User: The target is an acyl-CoA thioesterase from Croceimicrobium, and the binder is a 112-residue nanobody.

Target sequence: MIVHEIPKIVEAKDLDDLNHVNNVVYLQWVQDVASSHWFSRAGKNTGVIWVVRKHEIEYLAPAHLGDELSLRTWVESMEGLTSLRKVEILRGTEVICCCTSQWIMLDAKSFRPRRISPELAALFIEQS

Starting nanobody: EVQLVESGGGLVQAGGSLRLSCVASGINIIDSVLAWYRQPPGNERDWVATILLSRSGSADSVKGRFTVSRDNAKNTLYLQMNSLEPEDTATYYCWDIYRNIWGQGTLVTVSS

This is the structural model for those sequences.
Amino acid sequence: MIVHEIPKIVEAKDLDDLNHVNNVVYLQWVQDVASSHWFSRAGKNTGVIWVVRKHEIEYLAPAHLGDELSLRTWVESMEGLTSLRKVEILRGTEVICCCTSQWIMLDAKSFRPRRISPELAALFIEQS
Amino acid sequence: EVQLVESGGGLVQAGGSLRLSCVASGINIIDSVLAWYRQPPGNERDWVATILLSRSGSADSVKGRFTVSRDNAKNTLYLQMNSLEPEDTATYYCWDIYRNIWGQGTLVTVSS
């Protein structure tokens, strides 16, 4: 399991008028860490885009101004056109949000559906 | 139950036009990525065009002649085919990429 992790400190811009992190912001963080992981392993100019089919997100605990969070992600599977990605958002050891996302790979210019090569999958999924 | 049903195929002379429809039921196509493929007689399915939200792309062989579109209110995907050539003869399939669901196809025959 190749885990990618980035820090996040909750800022005033992340809060709604009730001083809680808005649920939409959690989903933005899910996409941020996924994008960070993709570029760190695959680089720029890959000629592909990913479109999300589905996010299944669970809001387990609220986040507040100044919370020091860890955004963790890994790819569970890459088969055919589809990548199954997991994200966890942690405060210390407590998971405060988790998400499972299904992503579909397309050619960036034509939107032709493209199969995920074994070489690309190996960047995200450990061989045993 | 989820279905995609193509229609609008038929026999047309070279230079003519056809509009294909793909009506979806049991799903809402607004939430999907949709494509047209075609299978010429004795050959594999070839990609024709994809629509993603308001953007689209098509194969070089049909660029400028075929236009993919959709009507979300009617839950229908379209393929407008102009300047048809005998090489466009094929069974045309619509595909919901997200759900991996194919229609049964509609035959287009272009005579010279």
């Amino acid at each position: 399991m190749i885990v990618h992790e980035i820090p996040k400190i909750v800022e005033a811009k992340d809060l709604d008028d009730l001083n809680h992190v808005n649920n939409v912001v959690y989903l933005q963080w899910v996409q941020d860490v996924a994008s960070s992981h993709w570029f760190s392993r695959a680089g720029k100019n890959t000629g592909v885009i990913w479109v999300v089919r589905k996010h299944e997100i669970e809001y387990l605990a609220p986040a507040h101004l100044g919370d020091e969070l860890s955004l963790r992600t890994w790819v569970e599977s890459m088969e055919g056109l589809t990548s199954l990605r997991k994200v966890e958002i942690l405060r210390g050891t407590e998971v405060i949000c988790c998400c499972t996302s299904q992503w579909i790979m397309l050619d960036a210019k034509s939107f032709r559906p493209r199969r995920i090569s074994p070489e690309l999958a190996a960047l995200f999924i450990e061989q045993s | 139950e989820v279905q995609l049903v193509e229609s609008g195929g038929g026999l047309v002379q070279a230079g003519g036009s056809l509009r294909l429809s793909c009506v979806a039921s049991g799903i809402n196509i607004i939430d999907s990525v949709l494509a047209w493929y075609r299978q010429p007689p004795g050959n594999e399915r070839d990609w024709v065009a994809t629509i993603l939200l308001s953007r689209s792309g098509s194969a070089d062989s049909v660029k400028g002649r075929f236009t993919v579109s959709r009507d979300n209110a009617k839950n229908t995907l379209y393929l407008q085919m102009n300047s048809l050539e005998p090489e466009d003869t094929a069974t045309y399939y619509c595909w919901d990429i997200y759900r991996n669901i194919w229609g049964q196809g509609t035959l287009v025959t272009v005579s010279s």

Where do the two meet?

Expert: The site combines target strand residues, including V51, V52, R53, I104 and L106, with loop residues L81 and S110 to P113. The nanobody's CDR2 faces target F111, its framework W47 rests on target S110 and R112, and its CDR3 reaches target L81, P113 and the strands. Numbering is sequential along each chain. Every structure and outcome here is computed, and none is measured.

User: Each step starts from the best design so far, the parent sequence. Does the nanobody mutation T50E improve binding?

Expert: No, predicted binding declines sharply. T50 in CDR2 lies against target F111 and hydrogen-bonds to its backbone. With glutamate, no reliable binding pose emerges. A longer, charged side chain probably cannot fit this close polar contact.

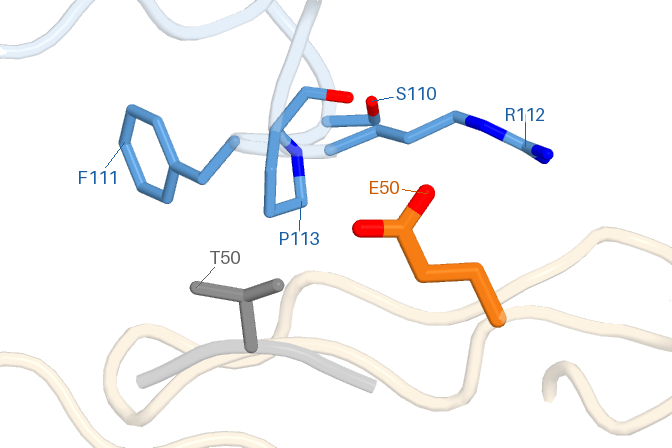
T50E, overlaid on the parent's pose near target S110 to P113, with the old side chain gray, the new one orange and target residues blue. These views use one predicted model apiece and draw its polar contacts as dashes; a bond that most other predictions lack is treated as absent in the text.

User: If we swap in G57V, does the binder hold on any differently?

Expert: Yes, it is predicted to lose much of its hold. G57 in CDR2 only grazes target S110 and F111, yet the valine variant has no dependable placement. There may be no room for a side chain, or the backbone may need glycine's flexibility.

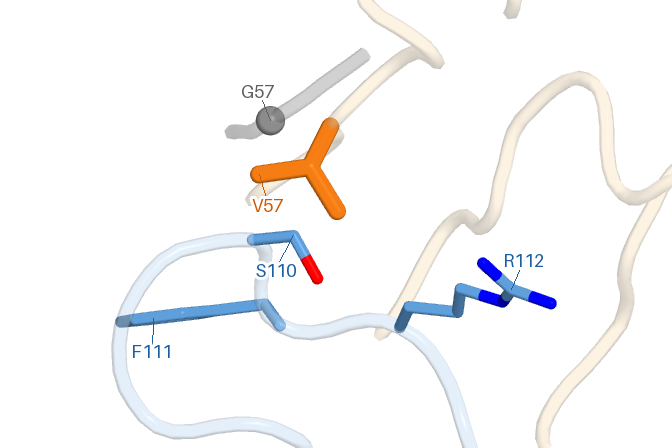
G57V beside target S110, F111 and R112.

User: If V33I, T50H and Y98W were the only differences, would binding remain the same?

Expert: No, it is expected to decrease greatly. In the parent sequence, V33 in CDR1 brushes target V51 and L106, and T50 bonds to target F111. Y98 in CDR3 lies against target V51 and R53 and hydrogen-bonds to the V52 backbone. All three side chains grow, and the pose becomes uncertain. Crowding is plausible, but no single mutation can be blamed.

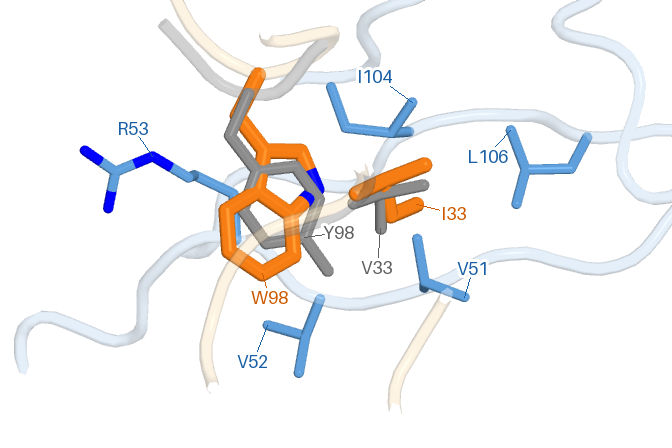
Y98W and V33I, overlaid on the parent's pose, with target V51, V52, R53, I104 and L106.

User: Would G57A strengthen the grip?

Expert: No, it weakens the modelled grip. Alanine adds just a methyl group where glycine skims target S110 and F111, and even that leaves the pose unsettled. The penalty is smaller than with valine, which suggests that size matters here.

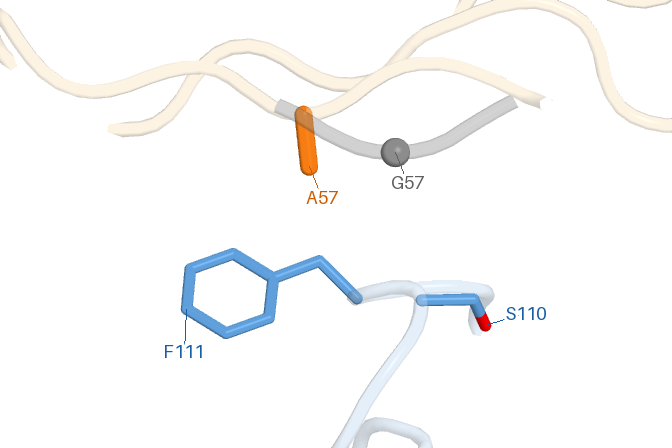
G57A next to target S110 and F111.

User: Does W95M gain or lose affinity?

Expert: It loses predicted affinity. W95 in CDR3 rests against target L81 and P113, whereas the methionine variant cannot be placed with confidence. Methionine is also hydrophobic, but its thin, flexible chain probably cannot replace a broad ring spanning both residues.

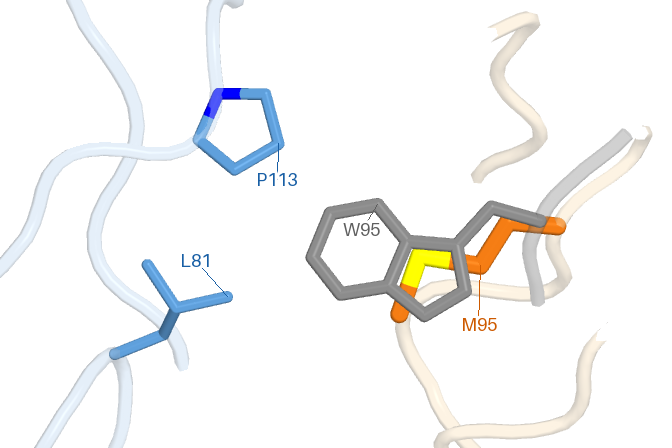
W95M with target L81 and P113.

User: Is the R99D variant a stronger binder than the parent sequence?

Expert: Yes, it is predicted to be stronger. R99 in CDR3 makes only glancing contact with target R53, another positive residue. Aspartate forms a salt bridge with it, apparently turning repulsion into attraction. R99D joins the parent sequence.

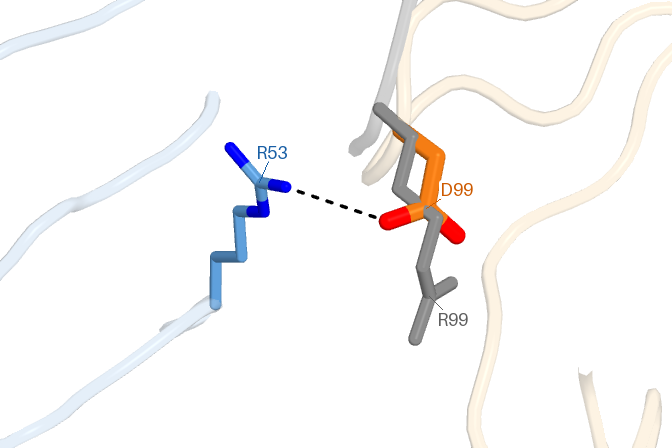
R99D and target R53.

User: Compared with that new parent sequence, does Y98K improve binding?

Expert: No, computed binding declines. Y98 now contacts target V51, R53 and I104, bonds to the V52 backbone, and uses its own backbone to bond to R53. Lysine keeps only the packing against R53 and puts a like charge beside it. The binder's D99 salt bridge also disappears, so lost packing and repulsion probably both contribute.

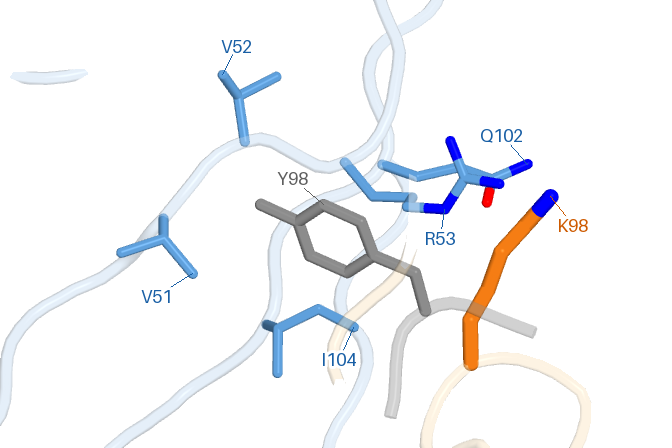
Y98K among target V51, V52, R53, Q102 and I104.

User: Does swapping in T50S change the binder's hold?

Expert: Yes, its predicted hold loosens. Serine keeps both the hydrogen bond to the target F111 backbone and the packing against that residue, so the contacts do not explain the loss. Threonine's extra methyl may fill space or steady the hydroxyl.

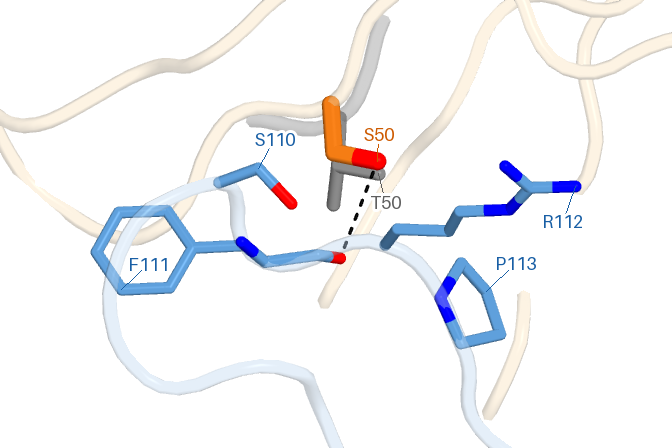
T50S beside target S110, F111, R112 and P113.

User: With S58R, I97N and Y98A together, would binding stay the same?

Expert: No, it is predicted to fall steeply. S58 in CDR2 lightly touches target S110, I97 in CDR3 sits against target P113, and Y98 covers target V51, R53 and I104. The variant finds no convincing pose. Stripping hydrophobic surface from CDR3 is a likely cause, though this step cannot separate that from the added arginine.

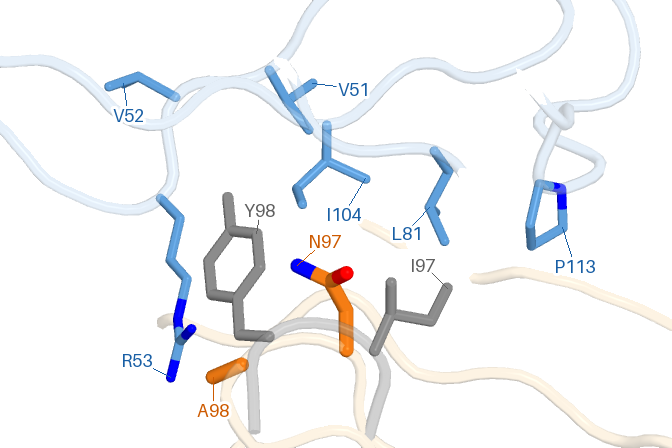
Y98A and I97N, overlaid on the parent's pose, with target V51 to R53, L81, I104 and P113.

User: Would V33I, R55K and D99S tighten the grip?

Expert: No, modelled binding stays roughly where it was, and the parent sequence is kept. I33 makes fuller contact with target V51, and K55 in CDR2 lies against target F111 as arginine does, but S99 gives up the salt bridge. Binder I97 shifts from target P113 to I104 and gains a backbone hydrogen bond to R53, while binder Y98 loses its V52 bond and I104 contact. The gains and losses may cancel.

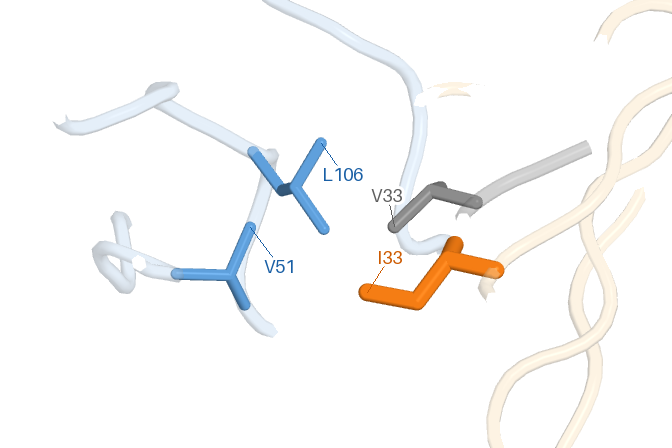
V33I with target V51 and L106.

User: Does Y98F gain or lose affinity against the parent sequence?

Expert: It gains affinity in the prediction. Phenylalanine keeps the ring against target V51, R53 and I104, along with the backbone hydrogen bond to R53. The bond to target V52 goes with the hydroxyl. That bond may not repay the cost of taking a polar group out of water onto a largely hydrophobic patch. Y98F is carried forward.

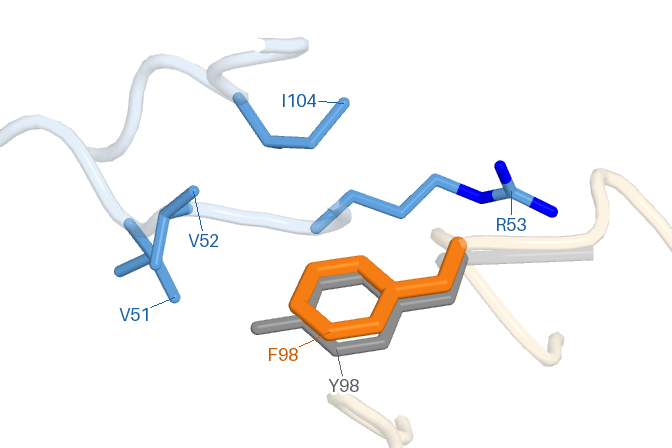
Y98F with target V51, V52, R53 and I104.

User: Is a variant with V33I, R55K and S56Y stronger?

Expert: No, it is predicted to be equivalent, so none of these is kept. I33 again meets target V51, and K55 preserves the contact with target F111. Position 56 in CDR2 only skims F111 as either serine or tyrosine, so the ring seems to add little useful surface.

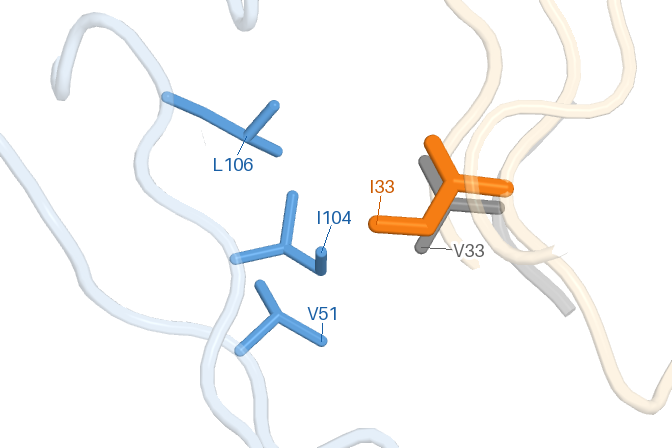
V33I near target V51, I104 and L106.

User: Do S32D, L53G and I97V together improve binding?

Expert: Yes, predicted binding improves, and all three enter the parent sequence. Neither position 32 in CDR1 nor 53 in CDR2 has a steady target contact, before or after. Where I97 rests on target P113, the smaller valine just brushes L81, I104 and P113. Binder V33 now settles against target L106, hinting at a small shift in fit, but the contacts do not reveal which mutation helps.

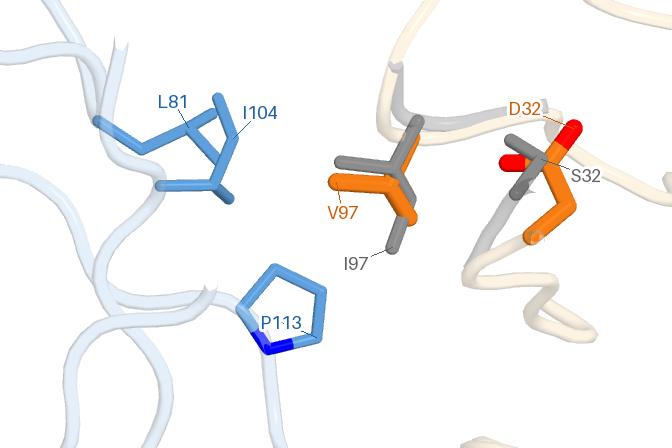
I97V and S32D with target L81, I104 and P113.

User: If we swap in T50D, does the binder hold on differently?

Expert: Yes, its computed hold is far weaker. Threonine's packing and hydrogen bond at target F111 give way to an unresolved pose. Aspartate is shorter than glutamate yet also fares very poorly, suggesting that burying a negative charge here is costly at either length.

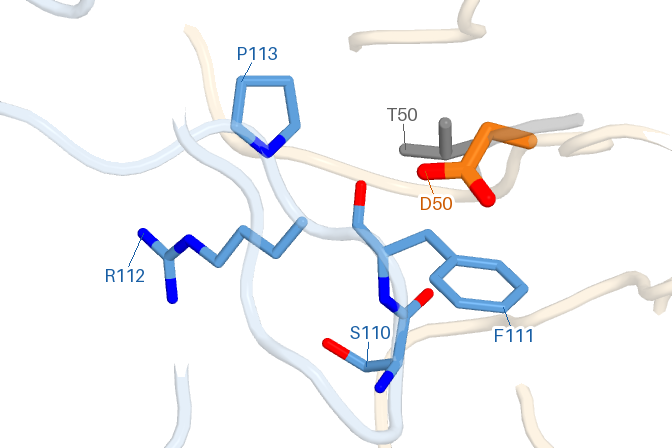
T50D, overlaid on the parent's pose, beside target S110 to P113.

User: If G57Y, V97I and F98V were the only differences, would binding be unchanged?

Expert: No, a large decrease is predicted, with no trustworthy pose. Tyrosine adds bulk where G57 grazes target S110 and F111, and isoleucine returns near target P113. Valine replaces the F98 ring, which now covers target V51, V52, R53 and I104. Earlier steps make positions 57 and 98 the likelier causes, although neither is isolated here.

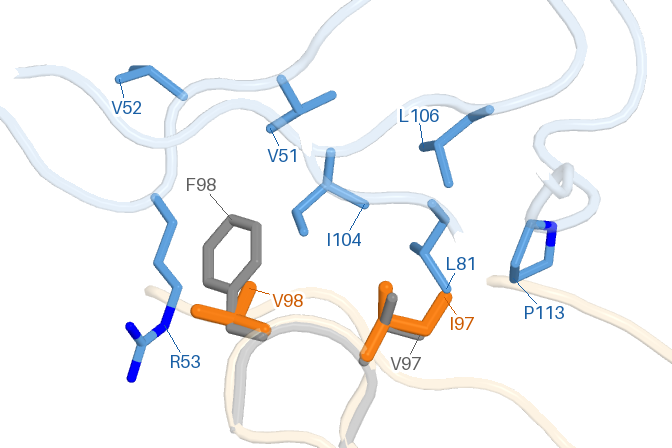
F98V and V97I, overlaid on the parent's pose, with target V51 to R53, L81, I104, L106 and P113.

User: Would L52D strengthen the grip?

Expert: No, it is expected to weaken it. L52 in CDR2 nestles against target V51 and F111, while aspartate makes only faint contact with target V51 and L106. A short, charged side chain is probably a poor partner for these nonpolar residues.

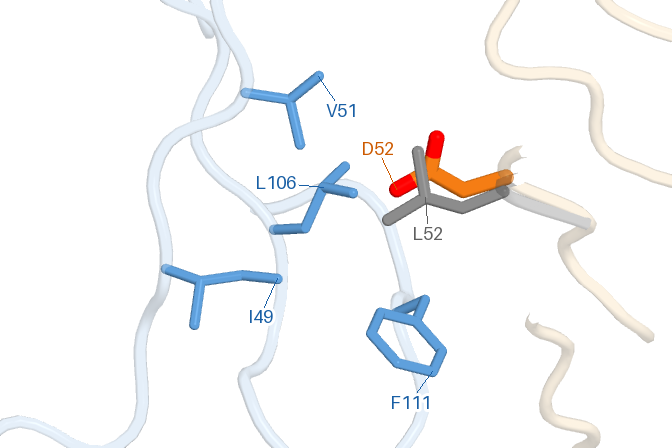
L52D among target I49, V51, L106 and F111.

User: Does G57L gain or lose affinity?

Expert: It loses a great deal of predicted affinity. Glycine's light contact with target S110 and F111 is replaced by an uncertain pose, as with alanine and valine. This again points to tight space or a backbone shape that favors glycine.

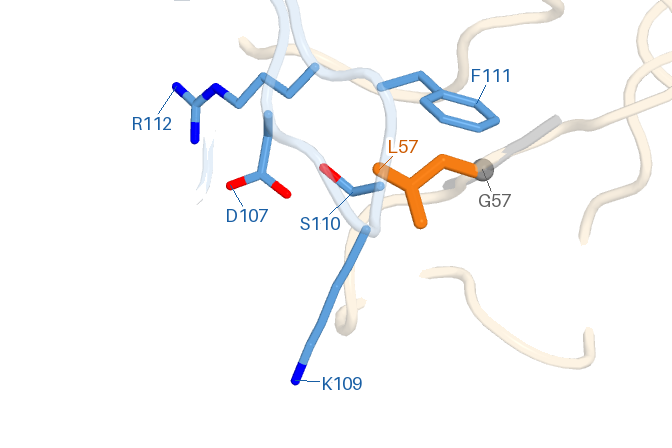
G57L, overlaid on the parent's pose, near target D107 and K109 to R112.

User: Is the S56T variant stronger than the parent sequence?

Expert: No, its predicted binding is about equal, and the parent sequence stays. Serine and threonine both scarcely reach target F111. Together with the variant containing S56Y, this suggests that position 56 is much more tolerant than its neighbor G57.

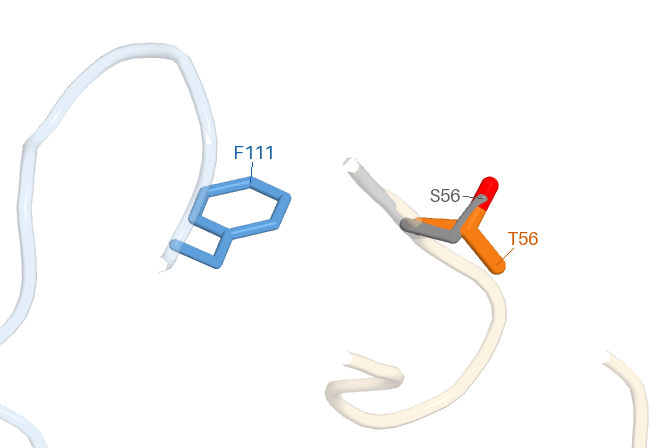
S56T beside target F111.

User: Which design is best overall?

Expert: It is the one carrying S32D, L53G, I97V, Y98F and R99D. It is predicted to bind far better than the starting nanobody, although confidence in its modelled interface is moderate.

Its sequence: EVQLVESGGGLVQAGGSLRLSCVASGINIIDDVLAWYRQPPGNERDWVATILGSRSGSADSVKGRFTVSRDNAKNTLYLQMNSLEPEDTATYYCWDVFDNIWGQGTLVTVSS

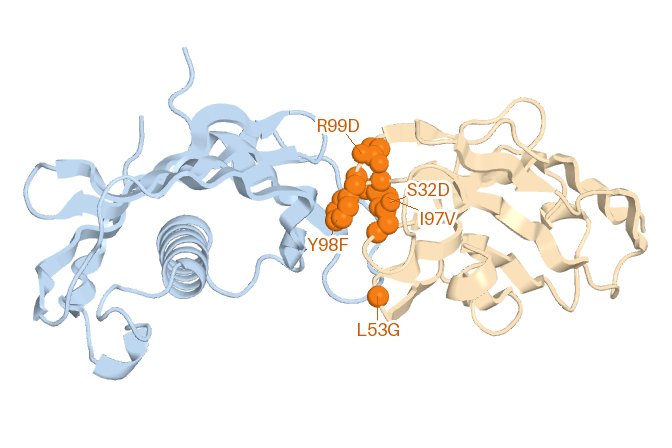
The whole final complex, with the target pale blue, the binder pale orange and side chains that differ from the start as orange spheres.

User: What does this target want from a binder?

Expert: Along the target's strands, the predictions favor an aromatic ring at binder position 98, with phenylalanine ahead of tyrosine, and an aspartate at 99 to pair with target R53. Hydrophobic binder residues V33 and L52 cover target L106 and V51.

At the target's loops, they favor threonine at binder position 50 to bond to the F111 backbone, glycine at 57, and tryptophan at 95 across target L81 and P113. Binder W47 and R55 add packing, though neither is tested alone. S32D, L53G and I97V are supported only as a group, and position 56 appears permissive.

On the binder, the predictions argue against negative charge at 50 or 52, trimming T50 to serine, adding a side chain at 57, exchanging the W95 ring for methionine, and placing a positive charge at 98 beside target R53.